A helical minibinder on a Rhodobacterales exonuclease domain

The surface covered by this binder ran from a helical face, where aromatic side chains sat among acidic ones, across to a cluster of aspartates bordered by hydrophobic residues. It belonged to an exonuclease domain-containing protein from Rhodobacterales. The 64-residue binder lay across it mainly with its first and third helices.

Target sequence: MLIFMDFEASSLASDSWPIEIGLSWIDPDGTVHSVGKLIRPDPAWQETAWSEQSADVHRIPRSDLDDADPAEEVARWAIDTIGDARLIADAPEFDQRWLDRLLSTSPNPPTLPIYDFHQAAWTAFTKDGNPISAALDAVYEKRERRRTVHRAAQDAADLAHAWRAGLRVLGRLP

Starting binder sequence: MSMSERRERLRERAYRSAREVLGEEGFRRIARSVDARFTSEDSKLYAFLAILFSIKRIIEKAGR

Predicted complex (target, then binder):
């Protein structure tokens, strides 16, 4: 099973922390599901990593995080929701850092590797070493038409919808 | 519309987007990297798209 994911974060600095996690997947009937959670920062995370520049982008008020579920609770929820699924994100090097930081608030945190969307798509929509051009065209046309809203569930769902467009070309959906 | 017309529109929009986001020098850097690594025109396009969308995502996360 594939789960597409996205984070919003306090900044891009090395000490930044996640503020919202989004997960999305395609069920066997072809329906895209998504879920997102705001994250109350762990007390060990440094407030100085909150950037007003990043806040101008995601438009999540700092005070909204005070009412969110604690980071440890969100981490347990994420571990349970993800299970043994393969995680996929766009440009995942930042999302991996934020996921690792979130999961570290839970005791005995698992390692959950995130795979790059483009590498995964190349592998899935190739036959005998050659791109299946109709499928990849559909994927990237869907990606190009999306408008980023900087909310983790919706941005994760945009990846799932693009992937579903490729699956439809392959005739792999009901 | 033919598949070749769809792909040409995708290429045209991708190249325009790359120039708008990265400027002419950024576009040329990606194009040279892709041309050096791939020979098939389809593989070049999808490699270009992969690089472009990865860079756009990093810029979006940075808040421009």
């Amino acid at each position: 099973m594939l789960i597409f994911m996205d984070f919003e974060a306090s900044s891009l600095a090395s000490d930044s922390w996640p503020i919202e996690i989004g997960l999305s997947w395609i069920d066997p009937d072809g329906t895209v599901h998504s879920v997102g959670k705001l994250i109350r920062p762990d007390p060990a995370w440094q407030e100085t990593a909150w950037s007003e520049q990043s806040a101008d982008v995601h438009r999540i008020p700092r005070s909204d995080l005070d009412d969110a579920d604690p980071a440890e609770e969100v981490a347990r929820w994420a571990i349970d929701t993800i299970g043994d699924a393969r995680l996929i994100a766009d440009a995942p090097e930042f999302d991996q850092r934020w996921l690792d930081r979130l999961l570290s608030t839970s005791p005995n945190p698992p390692t959950l590797p995130i795979y790059d969307f483009h590498q995964a798509a190349w592998t899935a929509f190739t036959k005998d070493g050659n791109p299946i051009s109709a499928a990849l065209d559909a994927v990237y046309e869907k990606r190009e038409r999306r408008r980023t809203v900087h909310r983790a569930a919706q941005d994760a769902a945009d990846l799932a919808h693009a992937w579903r467009a490729g699956l439809r070309v392959l005739g792999r959906l009901p | 519309m033919s598949m070749s017309e769809r792909r040409e529109r995708l290429r045209e929009r991708a190249y325009r987007s790359a120039r708008e986001v990265l400027g002419e020098e950024g576009f040329r850097r990606i194009a040279r990297s892709v041309d050096a690594r791939f020979t098939s025109e389809d593989s070049k396009l999808y490699a270009f798209l992969a690089i472009l969308f990865s860079i756009k995502r990093i810029i979006e996360k940075a808040g421009r």

Nothing here was measured: the structures were computed, and each change in binding reflects how a predictive model judged that variant's interface. Every step was made on the best design so far, the incumbent, and compared with it.

The first step was L49→A, in the binder's third helix, where the leucine rested against target Y140. The predicted call was a large reduction in binding. The variant could not be placed on the target with confidence, so there were no new contacts to read. Alanine was probably too short to cover the tyrosine ring as leucine had.

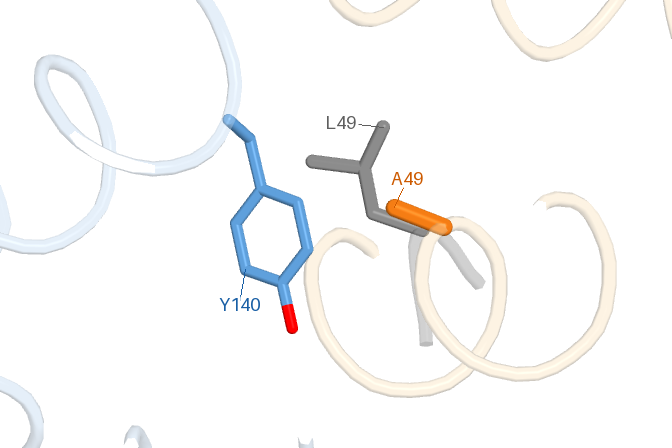
L49→A beside target Y140, with the old side chain in gray, the new one in orange and target residues in blue. Each close-up shows one of several predicted models, with close polar atoms joined by dashes; the description keeps to bonds found in a majority of the models.

M3→A shortened a methionine near the start of the first helix that lay against target A134. Predicted binding surpassed that of the incumbent, and the replacement was kept. The alanine only grazed target D137, while binder R6 settled against target E141. The methionine's contact seemed dispensable, and a small, helix-friendly residue may have let this end of the helix sit better.

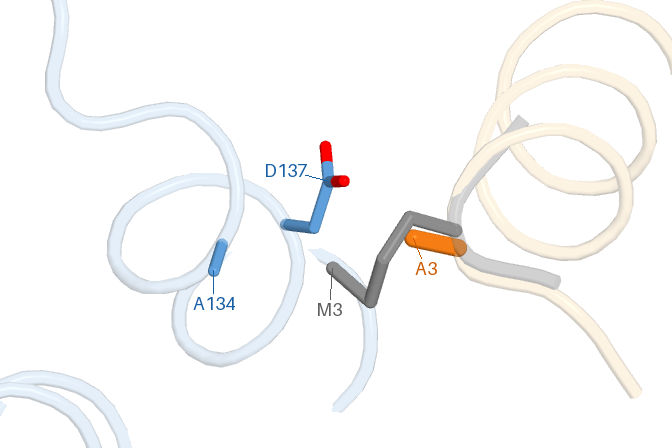
M3→A with target A134 and D137.

Next came R6→P + D42→H + L49→Y. In the incumbent, R6 of the first helix lay against target E141, while in the third helix D42 hydrogen-bonded to target S133 and L49 met target Y140. The computed verdict was strongly detrimental. No reliable binding mode emerged. Proline disrupts helices, histidine removes the aspartate's charge, and tyrosine needs more room than leucine, but the blame could not be divided among them.

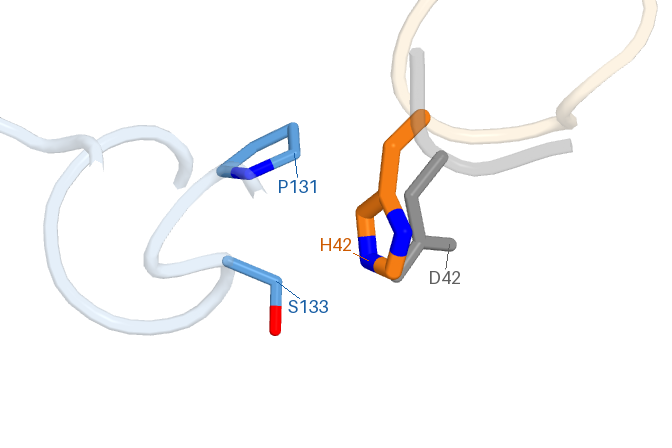
D42→H with target P131 and S133.

E60→A removed a glutamate late in the third helix that hydrogen-bonded to target T148 and leaned on both T148 and H150. The prediction was for essentially no effect on binding, so the incumbent stayed. Alanine merely brushed target V57 and H150. The lost hydrogen bond was apparently worth little, as is common at an interface edge where water can substitute.

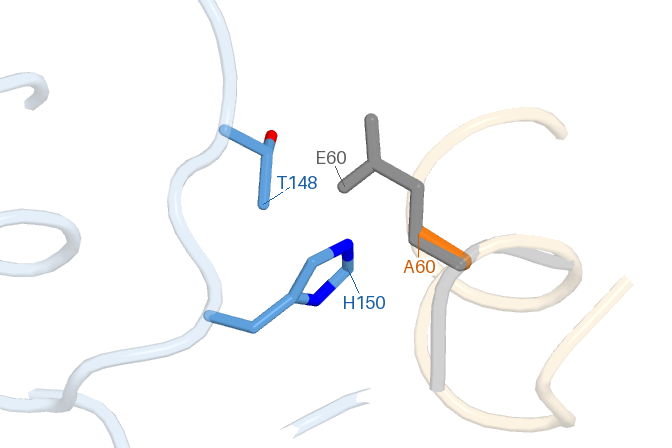
E60→A with target T148 and H150.

R13→K + A50→M + F53→I touched both contacting helices. R13, in the first, formed a salt bridge with target E144. In the third, A50 sat against target H118, and F53 nestled among target H118, Y140, R143 and E144. Modelled binding trailed that of the incumbent by a wide margin. The model found no convincing placement for the variant. Losing the aromatic ring, crowding the histidine or shortening the basic side chain could each have contributed.

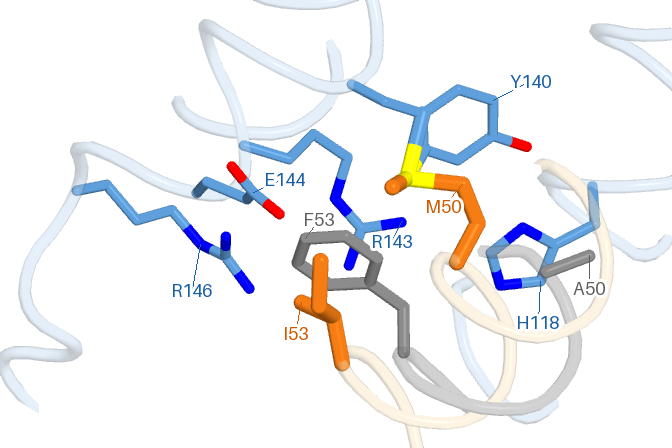
F53→I and A50→M with target H118, Y140, R143, E144 and R146.

R7→Y replaced a first-helix arginine that lay along target D137 and formed a salt bridge with it. The predicted verdict was heavily detrimental. Tyrosine hardly reached D137, and more distant contacts went too: binder Y46 with target Y140, binder R57 with target D155, and binder A62 with target L12. A neutral ring could not supply the charge pairing, and its loss may have shifted the whole binder.

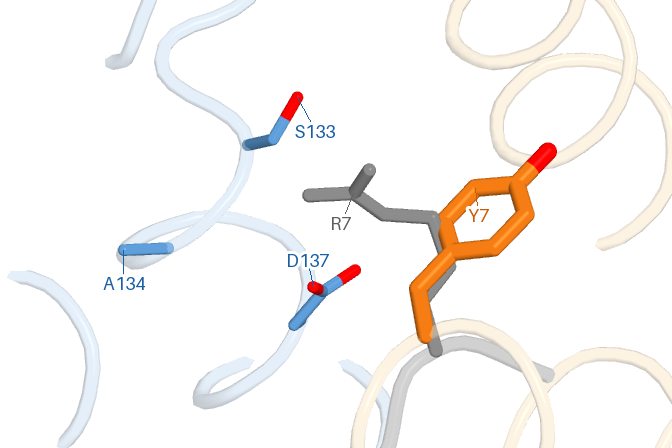
R7→Y with target S133, A134 and D137.

A47→I enlarged a third-helix alanine that just skimmed target W122. The call was a reduction in predicted binding. Isoleucine made no consistent contact with the target, and binder F38 and S43 both lost their hold on W122. The branched side chain probably disturbed the neighbors around the tryptophan without contributing anything itself.

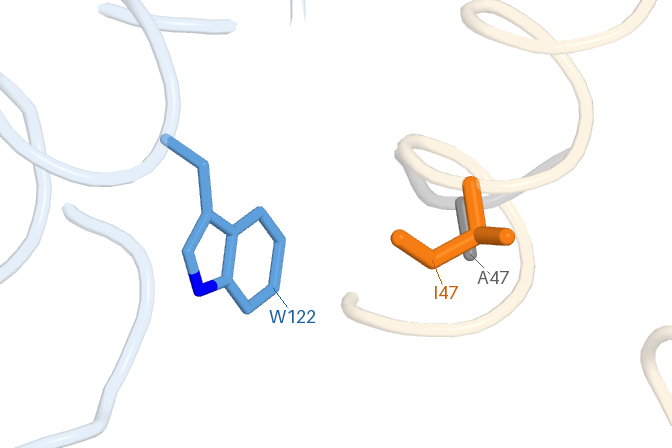
A47→I with target W122.

D42→R reversed the charge of the residue that hydrogen-bonded to target S133. Computed binding fell behind that of the incumbent. Arginine still bonded to S133, but binder Y46 left target Y140, and the salt bridges from binder R57 to target D155 and from binder K61 to target D95 disappeared. That hydrogen bond alone was evidently not enough, and the aspartate's compact shape or charge may have helped position the third helix.

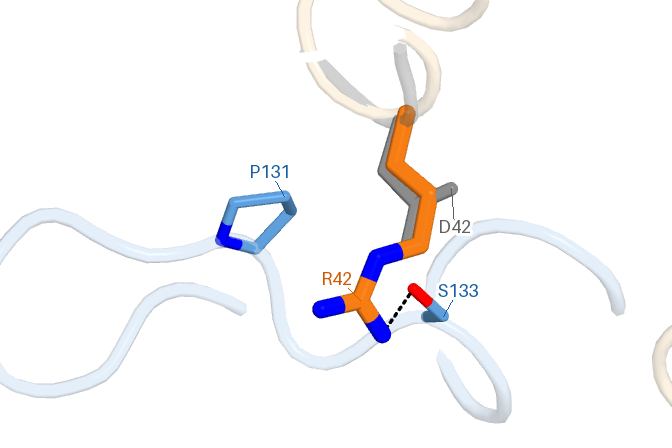
D42→R with target P131 and S133.

R57→K was a conservative replacement in the third helix, where arginine bridged to target D6 and D155 and lay against target D90 and A91. The model's verdict was beneficial, and this variant became the incumbent. Lysine kept the bridge to D6 and the contacts with D90 and A91, but gave up D155. The contacts alone did not explain the gain, though a slimmer cation may have fitted this acidic site more easily.

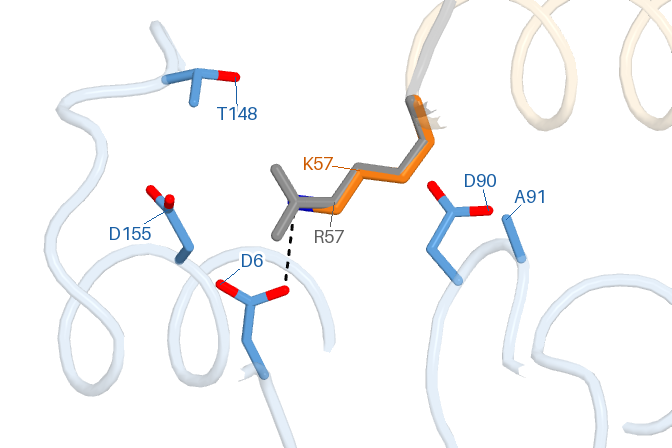
R57→K with target D6, D90, A91, T148 and D155.

K57→I then put a hydrocarbon in place of that lysine, with its bridge to target D6 and its contacts with target D90 and A91. The predicted call was a steep drop in binding. Isoleucine touched only D90. Both arginine and lysine had offered a positive charge to these aspartates, and leaving them beside a greasy side chain with no counter-charge was the likely cost.

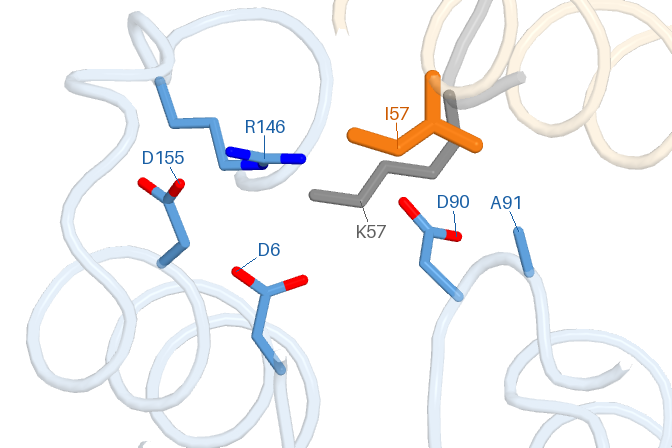
K57→I with target D6, D90, A91, R146 and D155.

D42→Y put an aromatic ring where the aspartate hydrogen-bonded to target S133. Binding was predicted to trail the incumbent's badly. Tyrosine rested on S133 without the hydrogen bond, while binder L10 lost target D137 and binder R13 lost its bridge to target E144. Taken with the arginine result, this suggested a position suited to a short acidic side chain, with larger ones unsettling contacts some way off.

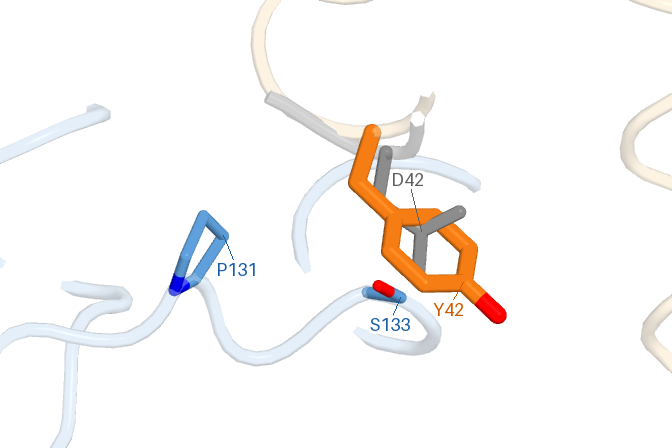
D42→Y with target P131 and S133.

In R7→K + A14→R + S54→D, the first-helix residues being replaced were R7, paired with target D137, and A14, at the fringe of target E144. S54, in the third helix, lightly touched target D90, A91, D116 and H118. The computed verdict was severely detrimental. R14 gained salt bridges to target D137 and E144, but K7 only grazed target S133, binder R6 lost its bridge to target E141, and binder R13 no longer lay against E144. D54 hydrogen-bonded to the backbone of target A91 while sitting close to the like charges of D90 and D116. Repulsion there and the lost pairing at position 7 were both plausible causes, and neither was isolated.

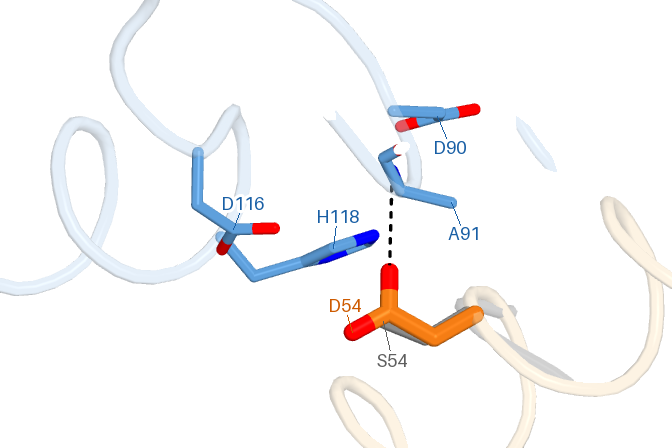
S54→D with target D90, A91, D116 and H118.

Y46→W altered a deeply engaged residue of the third helix. The tyrosine lay among target W122, P131, S133, L136, D137 and Y140, hydrogen-bonding to D137 and to the backbone of S133. The model called a large reduction in binding. Tryptophan kept most of these neighbors and the bond to D137, but lost the backbone bond. Binder R7 and L10 came away from D137, L10 now met target E144, binder A47 met W122, and binder R13 approached the like charge of target R145. The larger ring seemed to displace the first helix as well as lacking the tyrosine's hydroxyl.

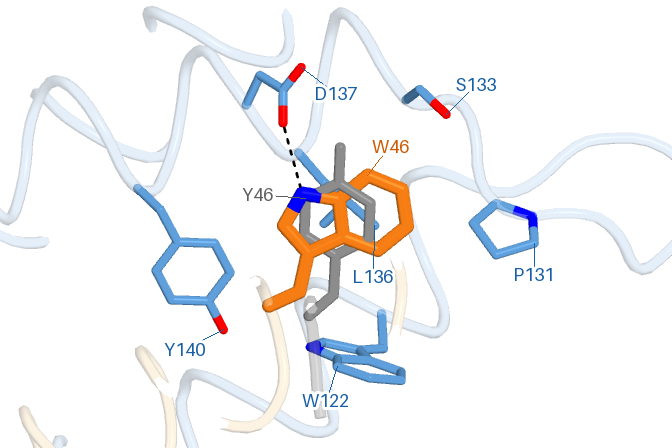
Y46→W with target W122, P131, S133, L136, D137 and Y140.

V34→A trimmed a second-helix valine that had no lasting contact with the target. Predicted binding resembled that of the incumbent, which was retained. Alanine was equally uninvolved, and the modelled fold presumably tolerated the smaller side chain.

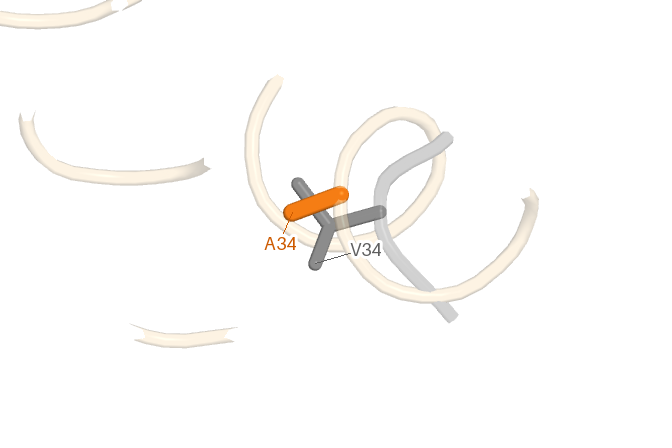
V34→A, with no target residue close enough to be drawn.

Y46→L returned to the tyrosine that sat between target W122 and Y140 and bonded to target S133 and D137. The predicted verdict was strongly detrimental. Leucine still touched target W122, P131, L136 and Y140, but made neither hydrogen bond, and binder R13 lost its bridge to target E144. Both leucine and tryptophan had given up the bond to the S133 backbone, which suggested that this pocket needed a well-placed hydroxyl as well as hydrophobic bulk.

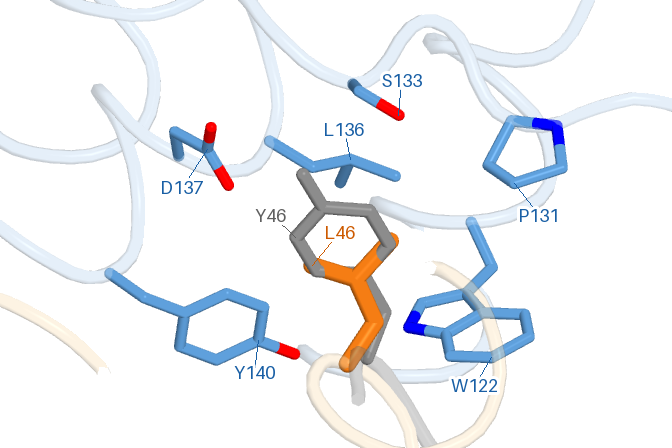
Y46→L with target W122, P131, S133, L136, D137 and Y140.

A50→F introduced a large ring where the alanine sat against target H118. The computed call was much weaker binding. Phenylalanine reached target D116 and Q119 as well as H118, yet the bridge from binder R13 to target E144 was lost. The extra bulk probably propped the helix away from a surface that alanine had let it approach closely.

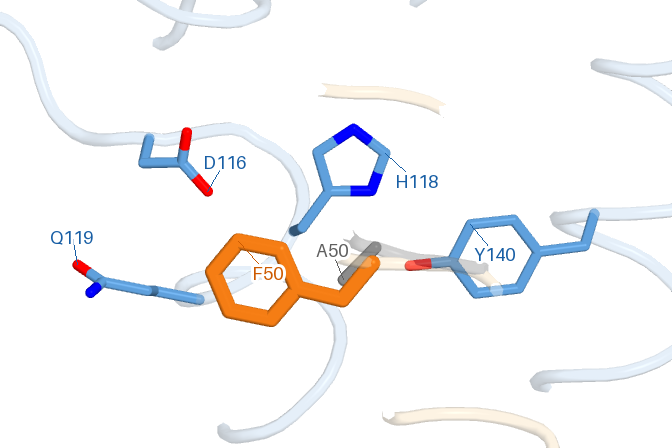
A50→F with target D116, H118, Q119 and Y140.

E8→R + A31→K + I59→L made a replacement in each of the first, second and third helices, at positions with no steady contact with the target. Modelled binding surpassed that of the incumbent, and all three were carried forward. The new side chains did not engage the target either, so direct contacts offered no explanation. Added positive charge may have suited the acidic surface, or the helices may have become more stable, but no single replacement could be credited.

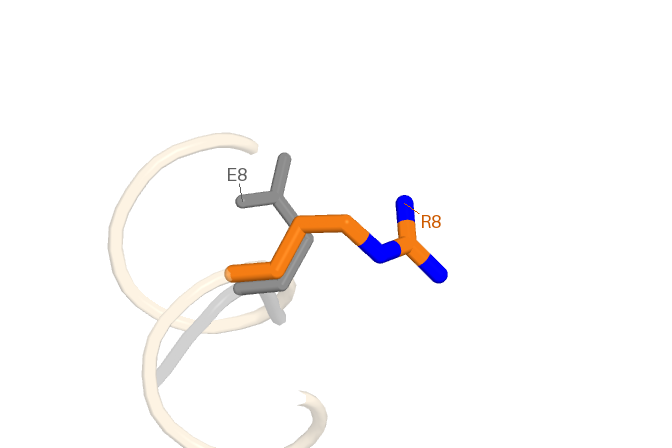
E8→R, with no target residue close enough to be drawn.

A50→R placed a long, charged side chain where the alanine met target H118. The model's verdict was heavily detrimental. Arginine kept H118 and formed a salt bridge with target D116, and binder L10 gained target Y140, but binder Y46 no longer rested against target S133. As with phenylalanine, and consistent with the earlier combination containing methionine, new contacts apparently could not pay for bulk at this position.

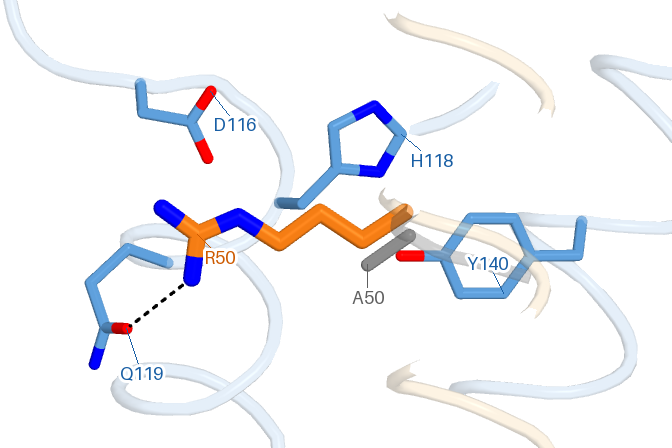
A50→R with target D116, H118, Q119 and Y140.

F38→Y added a hydroxyl to the phenylalanine in the loop before the third helix, which lay against target W122. The predicted call was no real change in binding, and the incumbent stood. Tyrosine kept the tryptophan contact, and binder S43 now touched W122 too. The ring presumably did the work, with the hydroxyl adding little.

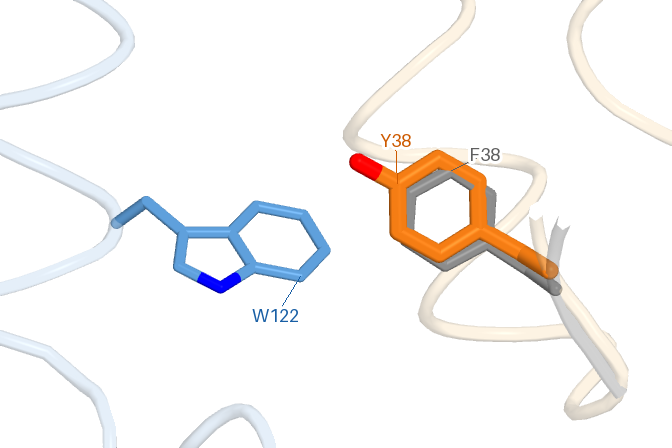
F38→Y with target W122.

The best design overall therefore carried M3→A + E8→R + A31→K + R57→K + I59→L. It was predicted to bind far better than the starting design, with a confidently modelled interface.

Final binder sequence: MSASERRRRLRERAYRSAREVLGEEGFRRIKRSVDARFTSEDSKLYAFLAILFSIKKILEKAGR

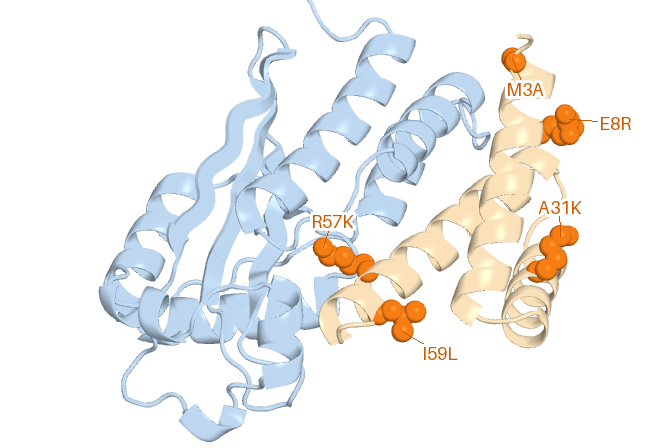
The whole final complex, with the target in pale blue, the binder in pale orange and the side chains that differ from the start as orange spheres.

The predictions favored a binder that fitted its third helix closely to the target and met the surrounding acids with positive charge. At the center they favored tyrosine at binder position 46, bonded to target D137 and the S133 backbone, leucine at 49 against target Y140, alanine at 50 against target H118, and aspartate at 42 beside target S133. Among the charges, they favored arginine at 7 for target D137 and lysine at 57 for target D6. Binder F53 among target H118, Y140 and R143, and the salt bridges from binder R6, R13 and K61 to target E141, E144, and D6 and D95 respectively, also persisted, though none of these residues was replaced alone. Either phenylalanine or tyrosine served at 38, alanine was preferred to methionine at 3, and positions 34 and 60 tolerated alanine. The things to avoid, by these predictions, were added bulk at 42, 47 or 50, replacing the tyrosine at 46, truncating 49, neutralizing 7 or 57 and, less certainly, placing an acid at 54 next to the target's own aspartates.